# A nanobody interface with a Streptomyces STAS domain protein

The target is a STAS domain-containing protein from an unclassified Streptomyces, possibly represented here by a single domain. The site spans helical surface, a short strand and adjoining loops. All structures are models, and every effect on binding is a prediction drawn from them rather than a measurement.

Target sequence: MANDETAPPPIPVIRPSGDLDLHTISPFAAELQQLCTQHSAVIVDLAGVTFGDSMFLNQIIAAEKLTDLRLINIPEVIDRVFALTTMYDILTIYPTLQAARNNPPRSGDMG

Starting nanobody (VHH): DVQLQASGGGSVQAGGSLRLSCVASQNLPSNTAMGWYRQVPGSQRERVALITKRDTVYAGSVEGRFTISRDNAKNSIYLQMNNLKPEDSAVYYCRANYGGSYWGQGTQVTVSS

Here is the predicted structure of the unmutated complex.
């Protein structure tokens, strides 16, 4: 179990697509929950998302409580939802995948 | 770490104007969500204005009177506050969402009736 000098494993990325609502959310929710319980950080790439309602927001909020959740590629429809709610106050947004992977913050010092 | 420095507060009579500035210690990408928040003693901080890559959003109590703007060349955001009211009196803080939540120190705004 020696965590010697090898690079840490890459932070997993989940890439949902299409509409994320009551009827379509379950596969994304299941995969996201699994990743969040297995990893100390998870990247959500939202580039392919065309719609998100309260079901989507609830999944993102739950994941943010479980892990260091990092969001990239916020499409215009989701940006509007985030701007009109408290999501930008809660969520951590990175400008690129590279930034999200290469700079794990010390945020969440559990001190 | 990003450091933010807020300034521009002061005292004005109701109906007056002030312009707040917030300067970041380093270049932030243009898609960084940044905002202005205010707090009166005994209350929680409330968001007054938000600027994202594509949007600006305002609290209902300030809409039409306050304007947030960004100058990426100066690593700065601004809050133009017009038609100020006594209930706008508060300490104002800027914030950046850039791989974490970074806050400036407050600048006091006092509006006398």
């Amino acid at each position: 179990m020696a965590n010697d000098e090898t690079a840490p494993p890459p932070i997993p990325v989940i890439r949902p697509s299409g509409d994320l609502d009551l009827h379509t959310i379950s596969p994304f929710a299941a995969e996201l929950q699994q990743l969040c319980t297995q990893h100390s950080a998870v990247i959500v790439d939202l580039a392919g998302v065309t719609f998100g309602d309260s079901m989507f927001l609830n999944q993102i909020i739950a994941a943010e409580k479980l892990t260091d959740l990092r969001l990239i590629n916020i499409p215009e429809v989701i940006d509007r939802v985030f701007a009109l709610t408290t999501m930008y106050d809660i969520l951590t947004i990175y400008p690129t995948l590279q930034a999200a992977r290469n700079n794990p913050p010390r945020s969440g010092d559990m001190g | 770490d990003v450091q933010l420095q807020a300034s521009g507060g002061g005292s004005v009579q109701a109906g007056g104007s002030l312009r707040l500035s917030c300067v970041a210690s380093q270049n932030l990408p243009s898609n960084t969500a940044m905002g202005w928040y205010r707090q009166v003693p005994g209350s929680q901080r409330e968001r007054v204005a938000l600027i994202t890559k594509r949007d600006t959003v305002y609290a209902g109590s300030v809409e039409g009177r306050f304007t947030i703007s960004r100058d990426n060349a100066k690593n700065s955001i601004y809050l133009q506050m017009n038609n100020l009211k006594p209930e706008d009196s508060a300490v104002y803080y800027c914030r950046a969402n850039y791989g974490g939540s970074y806050w400036g120190q407050g600048t006091q705004v006092t509006v006398s009736s």

Numbering is sequential along each chain, not by an antibody scheme. Edits are always to the binder, and each design is compared with the baseline, the best design up to that point.

## The CDR loops across the site

Threonine in place of Asn31 (CDR1), with glutamine in place of Gly100 (CDR3), is strongly disfavored by the calculation. In the baseline, Asn31 rests against target Pro95 and Gly100 grazes target Thr92. The variant cannot be placed reliably, and this design does not separate the edits.

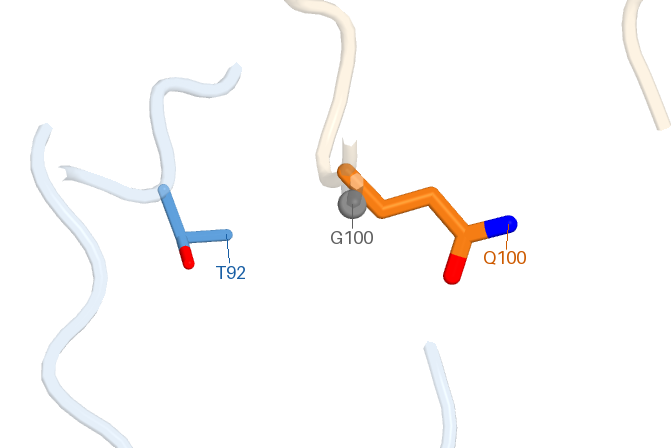
Glutamine in place of Gly100 near target Thr92, with the old side chain gray, the new one orange and target residues blue. Here and below, any dashes link polar atoms that lie close in one sampled model; the description keeps to bonds found in a majority of the models.

With isoleucine in place of Val57 (CDR2) and phenylalanine in place of Asn97 (CDR3), predicted binding is sharply reduced. Val57 contacts target Ala83, while Asn97 hydrogen-bonds to the backbone of target Tyr88, Leu91 and Ile93. A phenyl ring cannot make those bonds, which may explain the uncertain placement, although Ile57 could contribute.

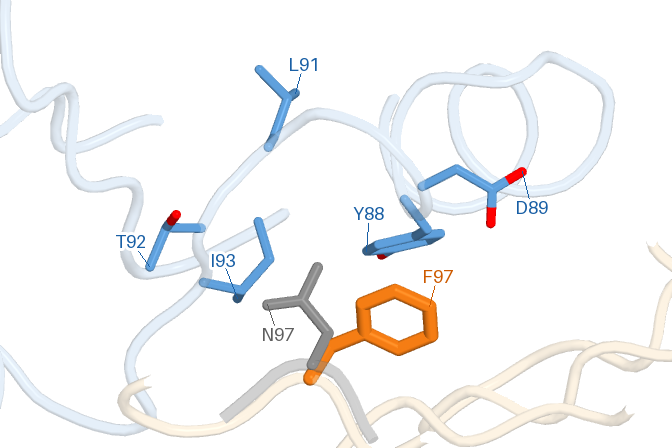
Phenylalanine in place of Asn97, overlaid on the baseline pose, with target Tyr88, Leu91 and Ile93.

Tyrosine in place of Arg95 and glutamate in place of Tyr98, both in CDR3, are computed to be highly unfavorable together. Arg95 forms a salt bridge with target Asp89 and hydrogen-bonds to the backbone there and at target Tyr88; Tyr98 only brushes target Ile93. No dependable complex emerges, plausibly because the pair removes a positive charge and adds a negative one on a loop facing an aspartate.

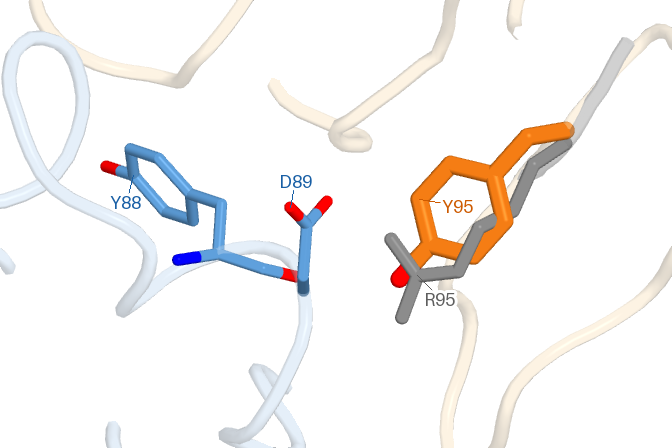
Tyrosine in place of Arg95, overlaid on the baseline pose, with target Tyr88 and Asp89.

Isoleucine in place of Asn97, on its own, greatly reduces predicted binding. The model no longer settles on an arrangement. Isoleucine could in principle lie against target Ile93 as asparagine does, but it lacks the amide, suggesting that hydrogen bonds to the target backbone matter more here than hydrophobic surface.

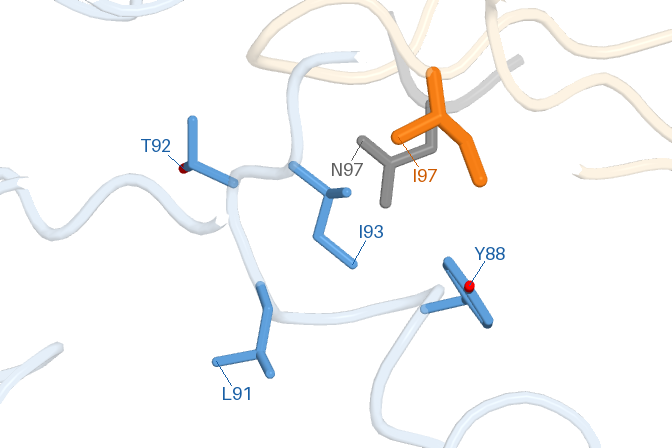
Isoleucine in place of Asn97, with target Tyr88, Leu91, Thr92 and Ile93.

The calculation heavily disfavors arginine in place of Leu50 in CDR2. Leucine lies against target Ala83 and Tyr88, and the variant has no well-defined position. A long, charged side chain probably fits this largely nonpolar patch poorly.

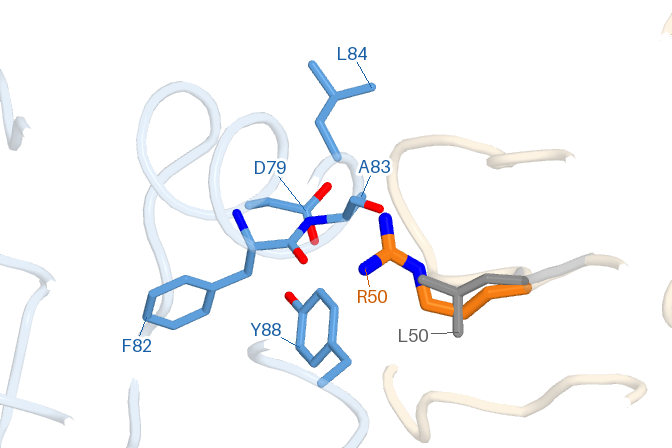
Arginine in place of Leu50, overlaid on the baseline pose, with target Ala83, Leu84 and Tyr88.

## The Tyr88 patch and the rim around target Pro95

Threonine in place of Asn31, this time alone, is strongly favored by the calculation and enters the baseline. Thr31 makes no lasting target contact, and both this position and binder Pro29 lose touch with target Pro95. The contacts do not explain the gain. It does suggest that the earlier paired design suffered from Gln100 or from the combination.

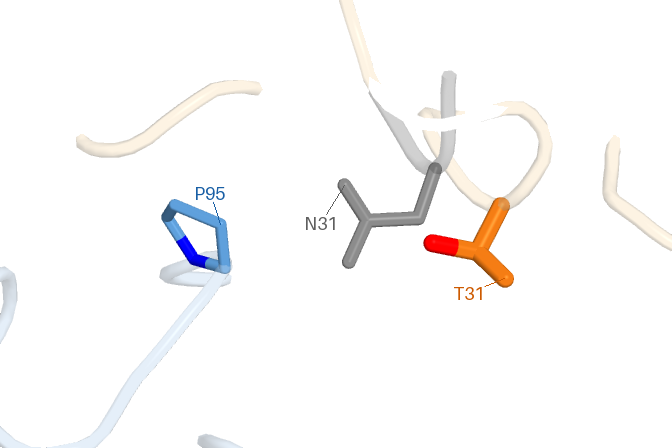
Threonine in place of Asn31, with target Pro95.

Histidine in place of Asn97, together with phenylalanine in place of Tyr98, leaves predicted binding much reduced. In this baseline Tyr98 leans on target Pro95, and Asn97 retains its backbone hydrogen bonds. The variant's placement is unresolved. Histidine is polar, but its ring may not reproduce the amide's geometry; the lost tyrosine hydroxyl may also matter.

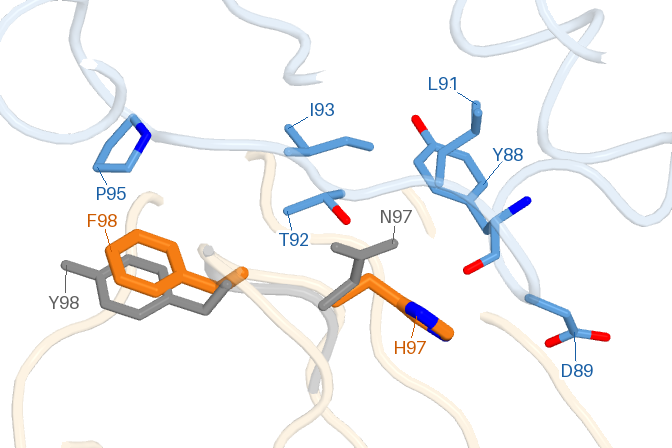
Histidine in place of Asn97 and phenylalanine in place of Tyr98, with target Tyr88, Leu91, Ile93 and Pro95.

Tryptophan in place of Tyr98, with lysine in place of Ser101 in CDR3, is computed to be very unfavorable. Trp98 keeps the contact with target Pro95, and position 101 stays clear of the target. Framework Arg47 loses its salt bridge to target Asp89, but whether that accounts for so large a drop is unclear.

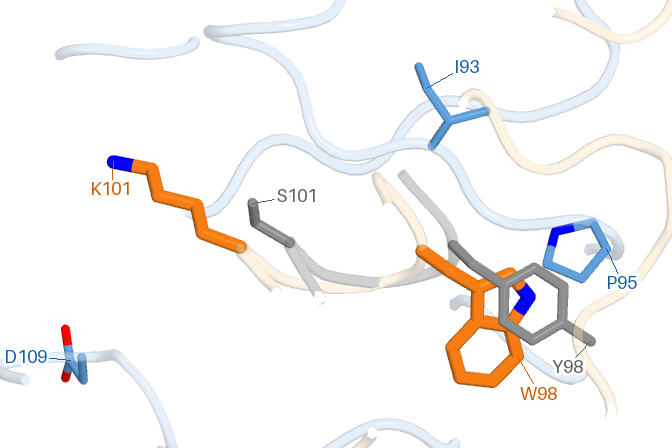
Tryptophan in place of Tyr98 and lysine in place of Ser101, with target Ile93, Pro95 and Asp109.

Predicted binding is steeply reduced by isoleucine in place of Leu50 and threonine in place of Ser101. Both edits look conservative, yet the complex becomes poorly defined. Since Ser101 has no steady partner, the likelier cause is that isoleucine's branch near the backbone spoils the fit against target Ala83 and Tyr88, though neither edit is isolated.

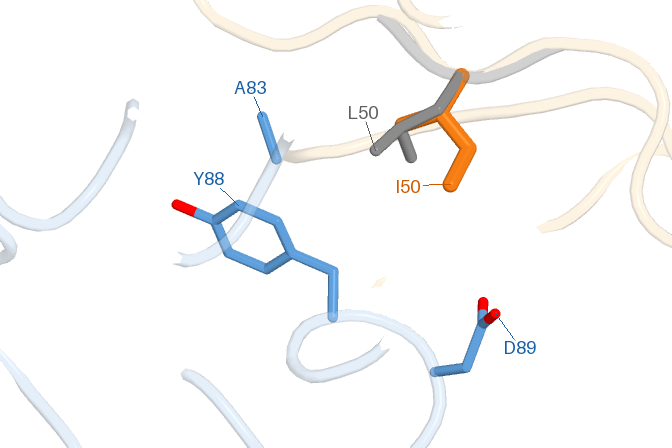
Isoleucine in place of Leu50, overlaid on the baseline pose, with target Ala83, Tyr88 and Asp89.

Histidine in place of Tyr98 and asparagine in place of Gly100 are, as a pair, strongly disfavored by the calculation. The original residues meet target Pro95 and, lightly, Thr92, whereas the variant yields no trustworthy arrangement. A smaller, more polar ring may cover the proline less well, or Asn100 may alter the loop.

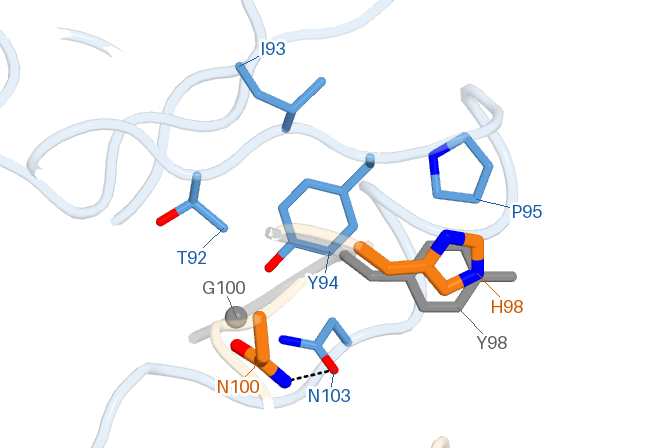
Histidine in place of Tyr98 and asparagine in place of Gly100, with target Thr92, Ile93 and Pro95.

Isoleucine in place of Ala33 (CDR1), combined with glutamine in place of Gly100, is computed to be highly unfavorable. Ile33 still meets target Tyr88, and Gln100 skims target Arg106 as well as Thr92. Binder Thr52, Val57 and Gly99 even gain contacts with target Asp79, Leu84 and Tyr94, respectively, so lost contacts are not the explanation. Crowding at position 33 is possible, and Gln100 is again suspect.

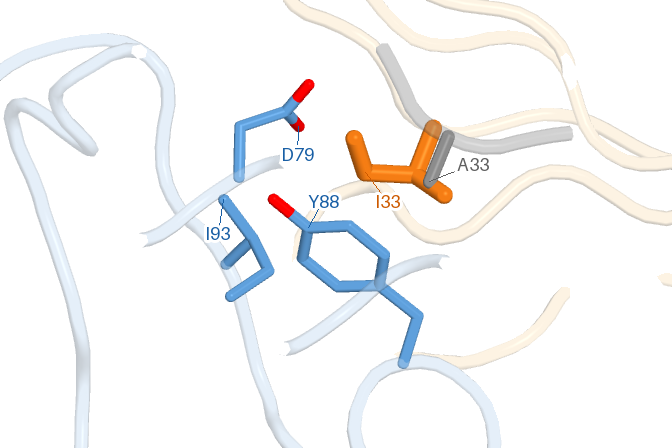
Isoleucine in place of Ala33, with target Asp79, Tyr88 and Ile93.

With methionine in place of Gly99 in CDR3, predicted binding is improved, and the edit is carried forward. The backbone-to-backbone hydrogen bond with target Ile93 persists, while the new side chain lies across target Tyr94, Pro95, Ala99 and Asn103. The flexible, nonpolar methionine probably helps by covering surface that glycine cannot reach.

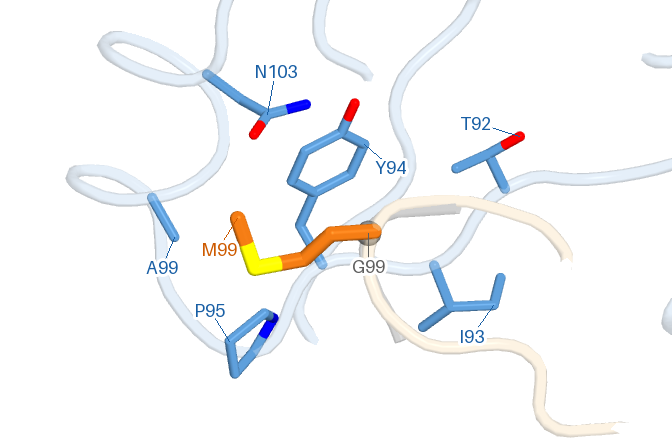
Methionine in place of Gly99, with target Ile93, Tyr94, Pro95, Ala99 and Asn103.

## CDR2 and the charged helix

Glycine in place of Thr52 is heavily disfavored by the calculation. Threonine hydrogen-bonds to target Asp79 and sits against target Tyr88; glycine only grazes them. Neighboring binder Lys53 gains contacts with target Asp79 and the backbone of target Ile74, but these apparently do not compensate for the missing hydroxyl and methyl groups.

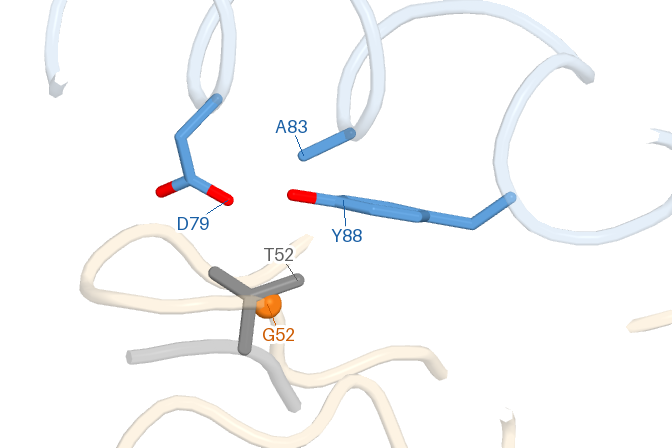
Glycine in place of Thr52, with target Asp79, Ala83 and Tyr88.

Tyrosine in place of Arg54, with glutamate in place of Asp55, is computed to be favorable, and both join the baseline. Tyr54 gives up arginine's salt bridge to target Glu76 but lies against both Glu76 and Asp79. Glu55 keeps the salt bridge to target Arg80 and adds close contact with it, despite now lying near both of those acidic residues.

Binder Thr52 and Val57 also gain contact with target Asp79 and Leu84, respectively, while binder Arg47 loses its salt bridge to target Asp89, which thus seems dispensable. A closer fit along the helix may explain the gain, but neither edit can be credited alone.

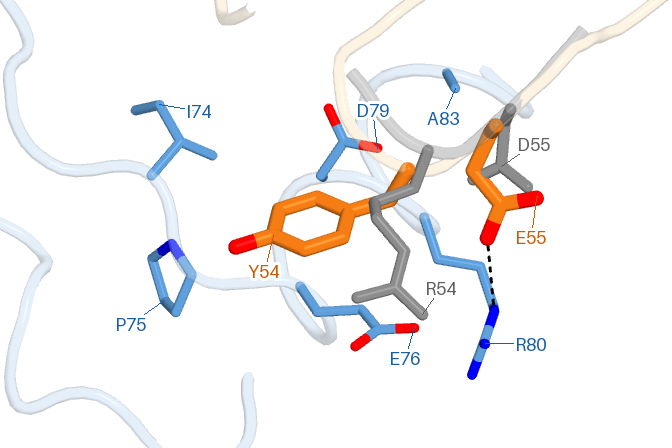
Tyrosine in place of Arg54 and glutamate in place of Asp55, with target Glu76, Asp79 and Arg80.

## CDR3 beside target Asp89 and Thr92

Aspartate in place of Gly100 leaves predicted binding essentially unchanged, and the baseline keeps glycine. Either residue makes only glancing contact with target Thr92. Glycine is therefore not indispensable here, but the carboxylate finds no evident partner.

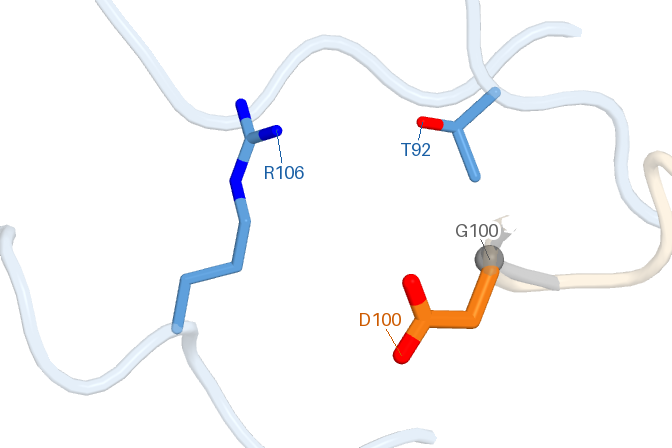
Aspartate in place of Gly100, with target Thr92 and Arg106.

Tyrosine in place of Arg95, now with aspartate in place of Ser101, is disfavored by the calculation. Tyr95 preserves a hydrogen bond to the backbone of target Tyr88 but loses the salt bridge and close contact with target Asp89. Asp101 brushes that same aspartate, so lost attraction and added repulsion may both contribute.

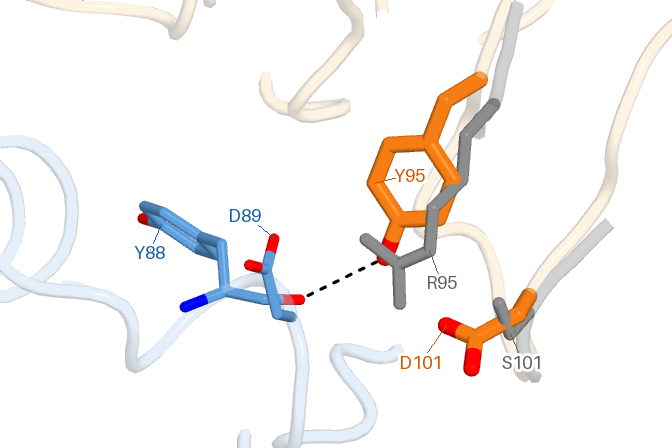
Tyrosine in place of Arg95 and aspartate in place of Ser101, with target Tyr88 and Asp89.

For leucine in place of Gly100, predicted binding is reduced. Leucine reaches target Met110 instead of Thr92, while binder Asn97 loses its nonpolar contact with target Ile93 and binder Met99 its contact with target Ala99. The new contact may draw the loop away from a better seat.

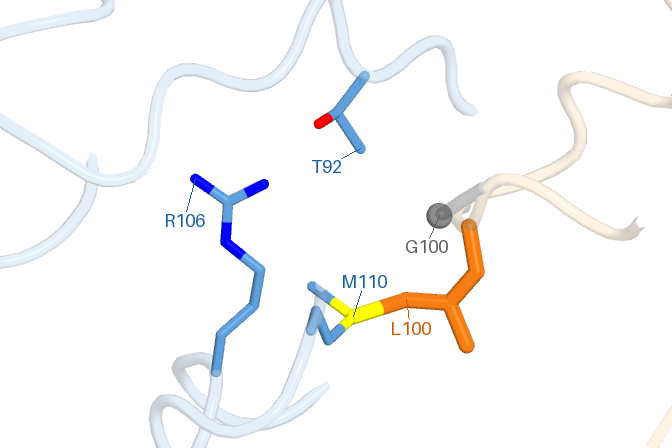
Leucine in place of Gly100, with target Thr92, Arg106 and Met110.

## The complete interface

The best design carries Thr31, Tyr54, Glu55 and Met99. Its predicted binding is greatly improved over the start, and its interface is modeled with confidence.

Final nanobody: DVQLQASGGGSVQAGGSLRLSCVASQNLPSTTAMGWYRQVPGSQRERVALITKYETVYAGSVEGRFTISRDNAKNSIYLQMNNLKPEDSAVYYCRANYMGSYWGQGTQVTVSS

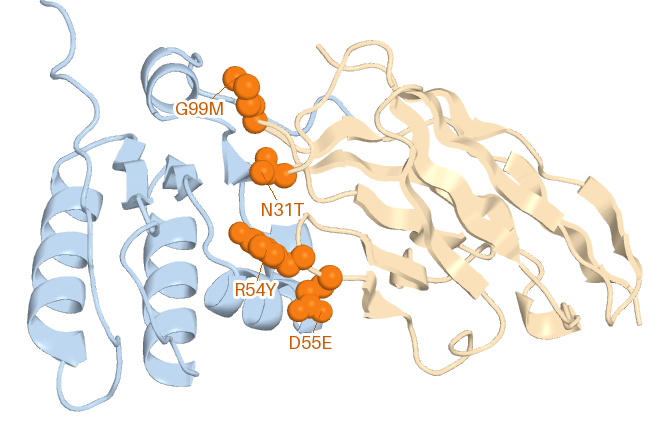
The whole final complex, with the target pale blue, the binder pale orange and side chains that differ from the start as orange spheres.

The predictions favor a binder centered on target Tyr88 and Asp89. Asn97 supplies a compact amide for the backbone of target Tyr88, Leu91 and Ile93, and Arg95 a positive charge for target Asp89, supported by a hydrogen bond from framework Tyr37. Ala33 and Thr52 meet target Tyr88, with Thr52 also offering a hydroxyl to target Asp79. Nonpolar Leu50 and Val57 cover target Ala83, and Val57 reaches target Leu84.

At the edges, the calculation prefers threonine at binder position 31, a flexible nonpolar side chain at 99 over target Tyr94 and Pro95, and Tyr54 with Glu55 along the charged helix. Tyr98 is best retained, although its replacements appear only in paired edits. The changes to avoid are those that remove the amide at 97, the charge at 95 or the side chain at 52, put arginine at 50, or add hydrophobic bulk at 100, where glycine or aspartate suffices.